Researcher: The target is a YCII-related domain-containing protein from the Terrabacteria group, possibly a single domain of it, and the binder is a nanobody.

Target sequence: MAYFVLKFVPHRPDFPADLSDAESSVMNEHFAYWQKRLKDGVAVVYGPVGDPAGVWGLAVVEVGAHADALALRDGDPVVAGGLGVTEVYPMLNALVR

Starting binder: QVQLVESGGGLVQAGGSLRLSCAASGSISGFVSYGWYRQAPGKQRELVAAILVGGRLKYADSVKGRFTLSRDNAKNTVYLQMNSLKPEDTAVYYCNVILSGVYWGQGTQVTVSS

A model of the two together, with the target as the first chain:
């Protein structure tokens, strides 16, 4: 098993303020997507990061291969819905509880 | 789960004032956004005012200088002070919090008569 960082960077700096109804729907799907991965043990931790330059989303995942992490990125409703882009980085040495 | 309860809506003459309240049940510690949207008949729901991460306030251009968003020191309640009301402000006002989901209140009607 390997660990990966998924960093979701929204397209606009005030995200998620001023959501359209369509964006709100995508956000609810996004929360459900990661809540399931957290419950299944795929996500180790998931949540928004309070960066002063603008909020971004963090997920740390435990998967079998890099391709599995890329599939998790591509399946994320906020990526599919075009609300931003997700960067994927392998953790070189992960210490977990 | 988070539940949001709005109050303070009503009918008011143009130039008047109203104060909306939104109380959150349950913990909203670590919210990403907490504030107000509105929806007028035949229009899309739009942001009015929100408290963002770091305490930064965001207002719609159409309400700047007239509306003030504040939060109770006890937390879990936000207020929207609406001054110099115009008929164009007539809408259902919805409380919104973004946390581990997107949560909405039931809405409170604000009607501004000329």
């Amino acid at each position: 098993m390997a660990y990966f960082v998924l960093k979701f960077v929204p397209h606009r700096p005030d995200f998620p303020a001023d959501l359209s109804d369509a964006e709100s729907s995508v956000m609810n799907e996004h929360f459900a997507y990661w809540q399931k991965r957290l419950k299944d043990g795929v996500a180790v931790v998931y949540g928004p990061v309070g960066d002063p330059a603008g909020v971004w989303g963090l997920a740390v995942v435990e998967v079998g291969a890099h391709a599995d992490a890329l599939a998790l990125r591509d399946g994320d409703p906020v990526v599919a819905g075009g609300l931003g882009v997700t960067e994927v980085y392998p953790m070189l040495n992960a210490l977990v509880r | 789960q988070v539940q949001l309860v709005e109050s303070g809506g009503g009918l008011v003459q143009a130039g008047g004032s109203l104060r909306l309240s939104c109380a959150a049940s349950g913990s909203i510690s670590g919210f990403v956004s907490y504030g107000w949207y509105r929806q007028a008949p035949g229009k899309q729901r739009e942001l009015v005012a929100a408290i963002l991460v770091g305490g930064r306030l965001k207002y719609a251009d159409s309400v700047k200088g007239r509306f003030t968003l504040s939060r109770d020191n006890a937390k879990n309640t936000v207020y929207l002070q609406m001054n110099s009301l115009k008929p164009e402000d007539t809408a259902v006002y919805y409380c919104n919090v973004i946390l581990s989901g997107v949560y909405w209140g039931q809405g409170t009607q604000v009607t501004v008569s000329s």

Where do they meet?

Modeller: At a site spanning loops, helices and a strand. Numbering runs sequentially along each chain, not by an antibody scheme. The binder's framework and CDR2 face the target loop from D14 to L19, CDR1 rests on target P16, P48 and V55, and CDR3 reaches the target's helical N28 and F31. All structures and mutation effects here are computed predictions, not measurements.

Researcher: True or false: relative to the starting design, our running best, K58S with S100T would favor binding.

Modeller: False; the pair is predicted to disfavor it and is dropped. In CDR2, K58 forms a salt bridge with target D14 and lies against D14 and A17, whereas serine makes no lasting contact. In CDR3, T100 gains a backbone hydrogen bond to target Q35. Losing the charge pair may outweigh that gain, though neither mutation is isolated.

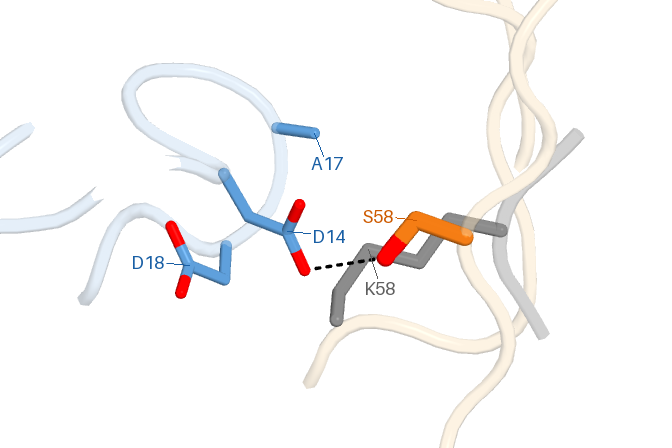
K58S near target D14, A17 and D18, with the old side chain gray, the new one orange and target residues blue. In every panel, a dashed line is a polar contact in that particular model; only those that persist from model to model count as bonds in the text.

Researcher: Would G101I likely compromise the binder's hold?

Modeller: Yes, likely severely, so glycine stays. G101 in CDR3 only grazes target N28 and F31. With isoleucine there is no reliable pose to interpret, although a side chain branching so near the backbone may fit poorly against the helix.

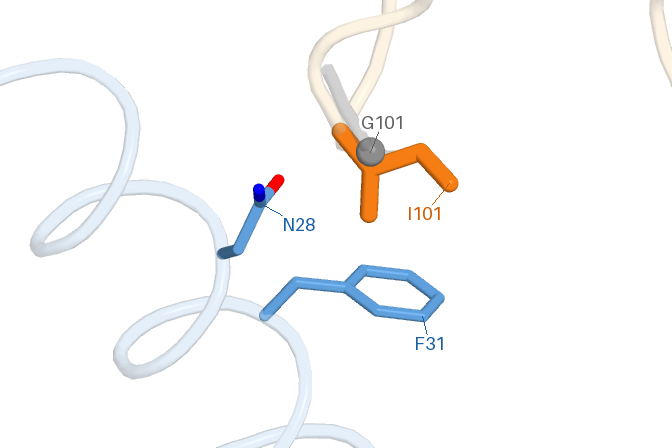
G101I beside target N28 and F31.

Researcher: Up, down, or flat: binding after L52W with G101Y?

Modeller: Far down in the prediction, so neither is kept. In CDR2, L52 touches target A17; tryptophan also touches D14 and hydrogen-bonds to the D14 and F15 backbone. Y101 settles against target N28. However, framework Y37 trades its hydrogen bonds to the target's D18 and L19 backbone for one to A17, suggesting that the bulkier pair shifts the binder.

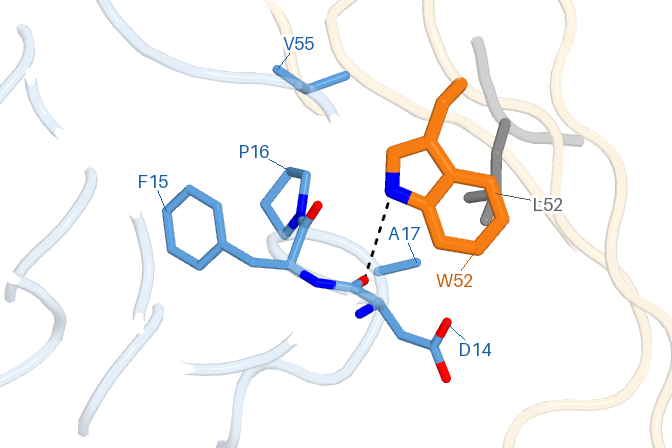
L52W beside target D14, F15 and A17.

Researcher: What happens to binding in the variant with I98V and G101S?

Modeller: It likely stays put, and the running best stands. In CDR3, the shorter V98 keeps isoleucine's contacts with target P16 and F31 but loses L19. S101, like glycine, merely brushes target N28 and F31.

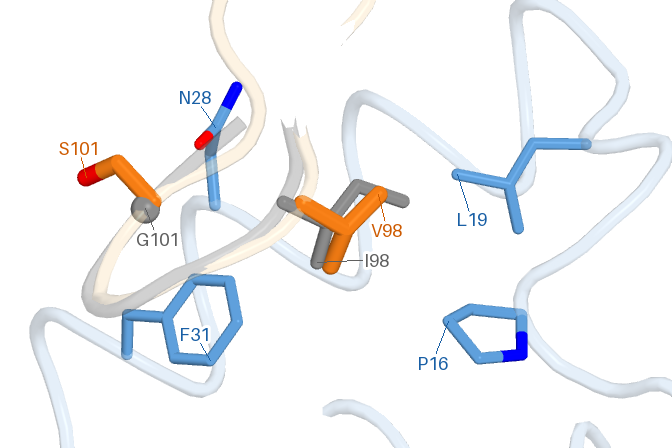
I98V and G101S with target P16, L19, N28 and F31.

Researcher: Explain briefly how S33T with S100L changes binding.

Modeller: It boosts predicted binding and becomes the running best. S33 in CDR1 has no stable contact, but threonine, with its extra methyl, nestles against target P16 and A17. S100 skims target F31 and Q35, whereas leucine sits against F31, Y46 and P48. Binder L52 loses target A17. Better coverage of nonpolar surface probably explains the gain, though the credit cannot be divided.

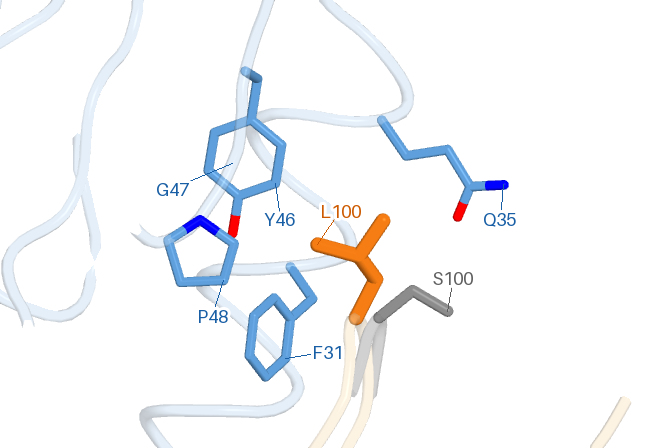
S100L among target F31, Q35, Y46 and P48.

Researcher: True or false: relative to the running best, L100G with G101R would favor binding.

Modeller: False; modelled binding is about the same, so the pair is not kept. Glycine gives up leucine's packing against target F31, Y46 and P48. Meanwhile R101 leans on target F31, binder V102 reaches target M27, and binder W104 hydrogen-bonds to target S24. These gains may offset the loss.

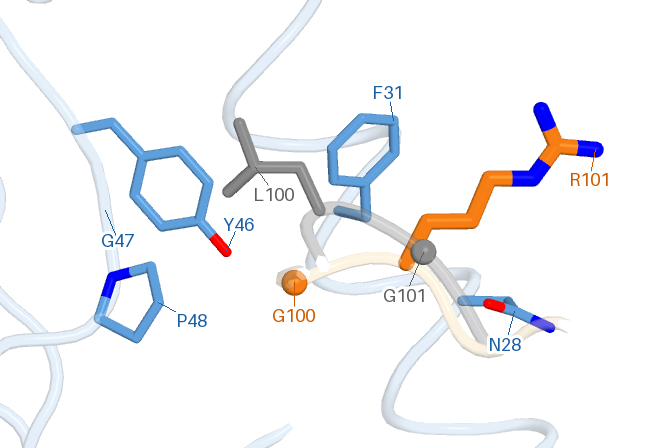
L100G and G101R with target N28, F31, Y46 and P48.

Researcher: Would I98V alone likely compromise the hold?

Modeller: Unlikely; the hold is predicted to tighten, making this the running best. Here I98 touches target P16 and L19, and valine only P16, so the contacts don't explain the gain. The earlier neutral variant with I98V also carried G101S and lacked T33 and L100, so context may matter.

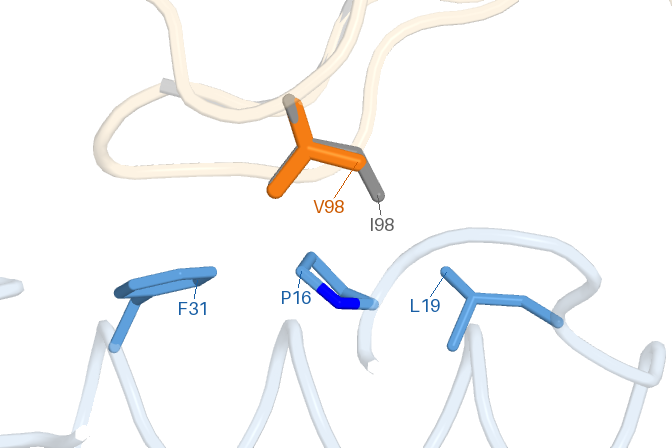
I98V near target P16, L19 and F31.

Researcher: Up, down, or flat: binding after S29A with G101A?

Modeller: Up, by prediction, and both are carried forward. Position 29 in CDR1 makes no persistent contact either way. A101 rests its methyl on target F31, which glycine only grazes. That small nonpolar contact is a plausible cause, though S29A may contribute.

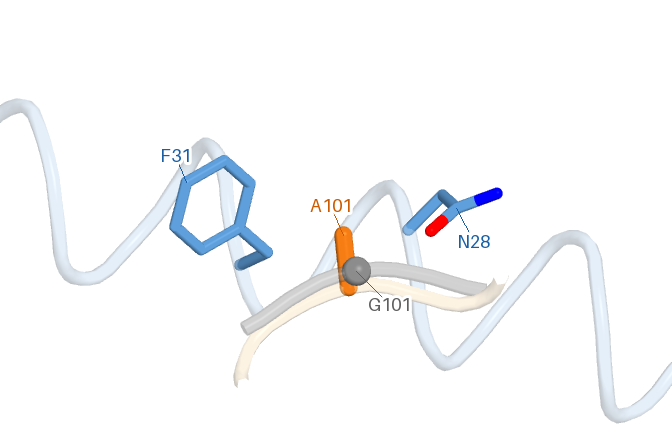
G101A beside target N28 and F31.

Researcher: What happens to binding in the variant with Y34V and G55D?

Modeller: It is expected to stay level, and neither is kept. Binder positions 34 in CDR1 and 55 in CDR2 have no lasting target contact before or after. Elsewhere, binder L52 regains target A17, while Y37 loses its packing against target L19.

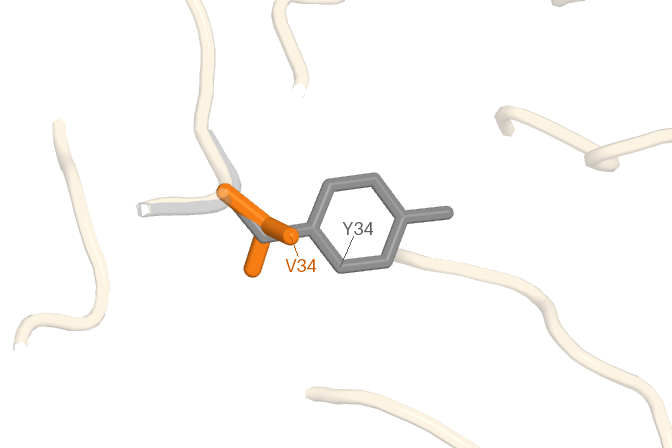
Y34V, with no target residue close enough to draw.

Researcher: How does the binder's F31A with G55D change binding?

Modeller: It leaves predicted binding about as is, and the running best stands. Binder F31 lies in CDR1, and neither position engages the target in either form. Binder Y37 again loses its packing against target L19, at no evident cost.

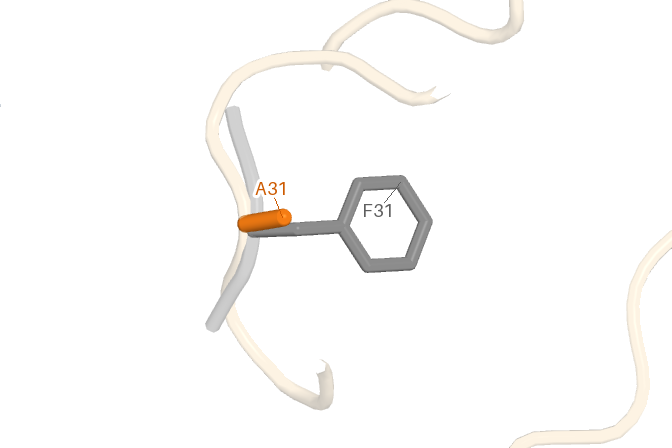
Binder F31A, with no target residue near enough to show.

Researcher: True or false: relative to the running best, V98T with L100I would favor binding.

Modeller: False; predicted binding falls sharply, and both are dropped. T98 touches target P16 as valine does, and I100 keeps leucine's contacts with target F31 and Y46 while adding P48. The contacts don't account for the fall. A hydroxyl in nonpolar surroundings at 98, or altered branching at 100, could be responsible.

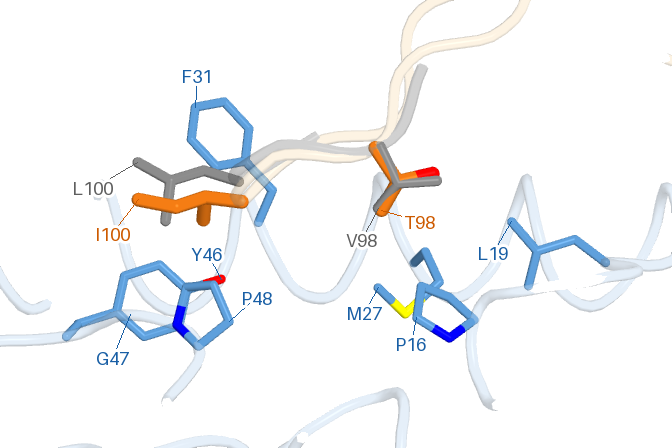
V98T and L100I with target P16, L19, F31, Y46 and P48.

Researcher: Would G30R with A101G likely compromise the hold?

Modeller: Yes, the modelled hold weakens, so neither is kept. Position 30 in CDR1 makes no stable contact as glycine or arginine. Removing the methyl at 101 gives up the packing against target F31, a plausible cause. Binder V102 also gains packing against target N28, while Y37 loses it against target L19.

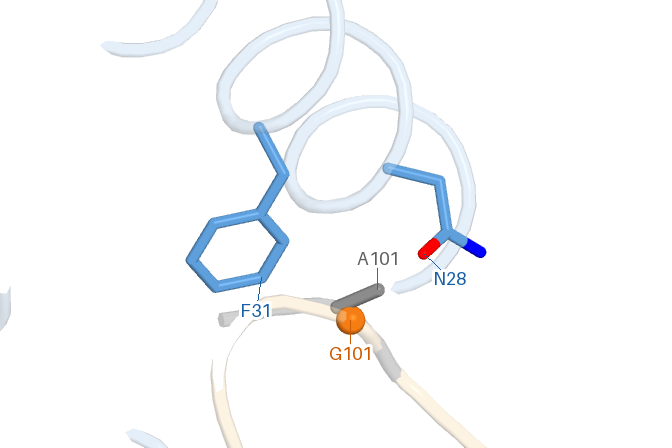
A101G beside target N28 and F31.

Researcher: Up, down, or flat: binding after the binder's F31A alone?

Modeller: Flat, as computed, so phenylalanine stays. Neither side chain holds a target contact, suggesting the ring is dispensable for this interface. Only the packing of binder Y37 against target L19 is lost.

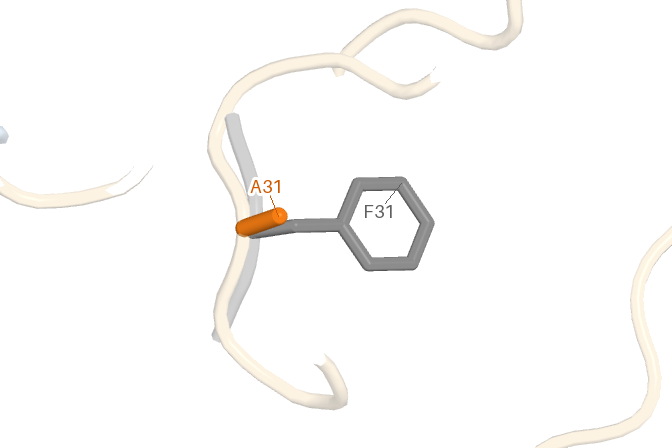
The single binder mutation F31A, with no target residue within drawing range.

Researcher: What happens to binding in the G30N variant?

Modeller: It likely stays put, and glycine remains. Neither residue engages the target. This tolerance hints that A101G causes the loss when paired with G30R, although asparagine cannot stand in for a charged arginine.

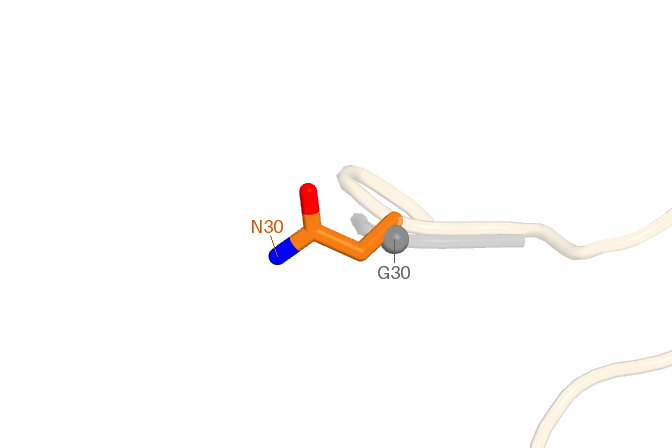
G30N, with no target residue close enough to draw.

Researcher: Explain briefly how V102S changes binding.

Modeller: It greatly erodes predicted binding and is dropped. V102 in CDR3 lies against target L19 and M27 and makes a backbone hydrogen bond to N28. Serine keeps that bond and adds one to target S24, but loses both nonpolar contacts. The extra hydrogen bond apparently cannot replace hydrophobic packing.

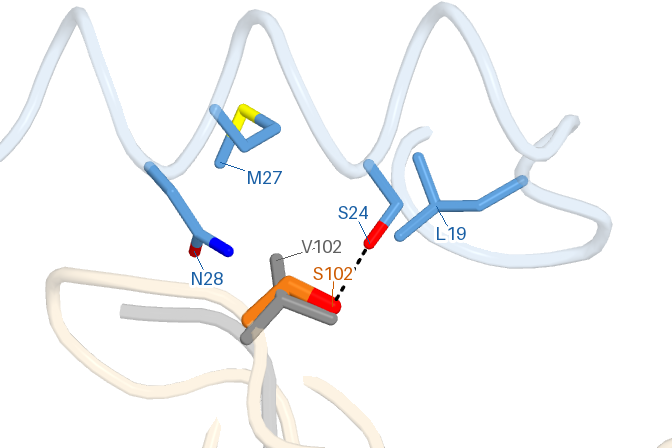
V102S among target L19, S24, M27 and N28.

Researcher: True or false: relative to the running best, V102Y would favor binding.

Modeller: False; it is predicted to strongly disfavor binding, so valine stays. Tyrosine keeps target M27 but loses L19 and the bond to N28. Binder Y37 also swaps its hydrogen bonds to the target's D18 and L19 backbone for one to A17, as with L52W and G101Y. The ring is probably too large to fit without displacing the binder.

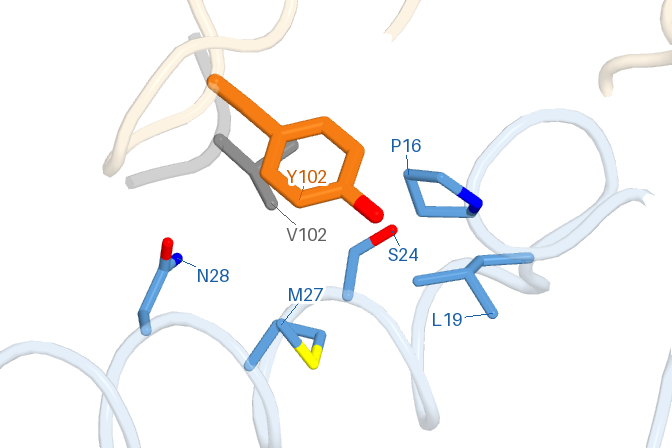
V102Y among target P16, L19, M27 and N28.

Researcher: Would G55D alone likely compromise the hold?

Modeller: Unlikely; the predicted hold stays about the same, and the mutation is not adopted. Neither glycine nor aspartate makes lasting target contact at this CDR2 position, consistent with both earlier variants containing G55D.

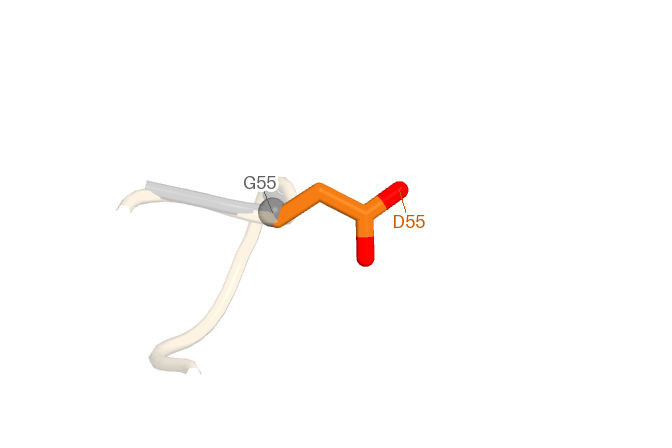
G55D, with no target residue near enough to show.

Researcher: Up, down, or flat: binding after T33S with A101G?

Modeller: Down in the prediction, so the running best stands. Each mutation removes a methyl group. Position 33 now only skims target P16 and A17, and 101 only grazes target N28 and F31. Binder L52 regains target A17, while Y37 loses packing against target L19. Looser packing probably explains the loss, though neither mutation is isolated.

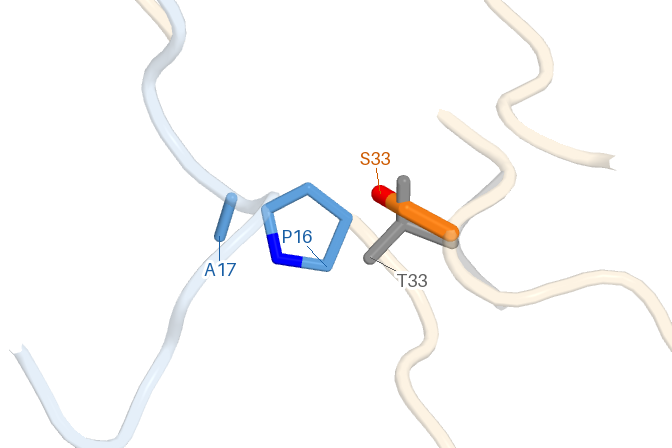
T33S beside target P16 and A17.

Researcher: Which design is best overall?

Modeller: The one carrying S29A, S33T, I98V, S100L and G101A. Its predicted binding is far better than the starting design's, and its interface is modelled with confidence.

Final binder: QVQLVESGGGLVQAGGSLRLSCAASGSIAGFVTYGWYRQAPGKQRELVAAILVGGRLKYADSVKGRFTLSRDNAKNTVYLQMNSLKPEDTAVYYCNVVLLAVYWGQGTQVTVSS

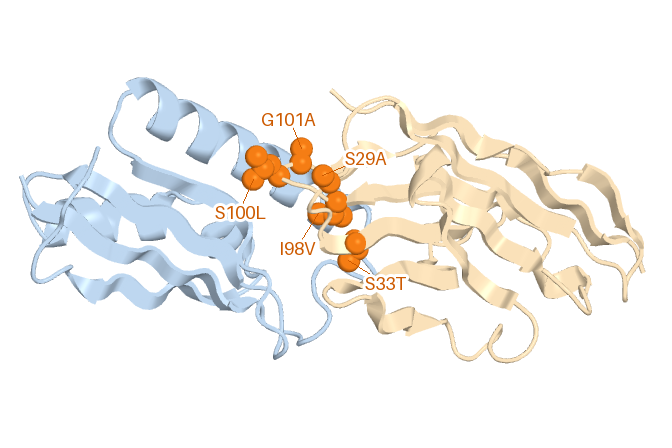
The final complex, with the target pale blue, the binder pale orange and side chains that differ from the start as orange spheres.

Researcher: What does this target want from a binder?

Modeller: The predictions favor closely fitted nonpolar side chains in CDR3: valine at 98 against target P16, leucine at 100 against target F31 and Y46, alanine at 101 against target F31, and valine at 102 against target L19 and M27. Threonine at 33 adds packing against target P16 and A17. Single mutations support the two valines, while the other preferences rest on paired mutations.

Around these, the favored design keeps binder V32 on target P16, P48 and V55, and binder V53 on target G50 and V55. Positive side chains meet the target's aspartates: R56 and K58 pair with D14, and R45 with D21. Binder Y37 hydrogen-bonds to the target's D18 and L19 backbone, and W104 to target S24.

The predictions disfavor serine or tyrosine at binder position 102, isoleucine at 101, and the pairs V98T with L100I, L52W with G101Y, and K58S with S100T. Changes at binder positions 31, 34 and 55 make little difference. Overall, they favor modest nonpolar adjustments that preserve the salt bridges and keep binder Y37 in register with the target loop.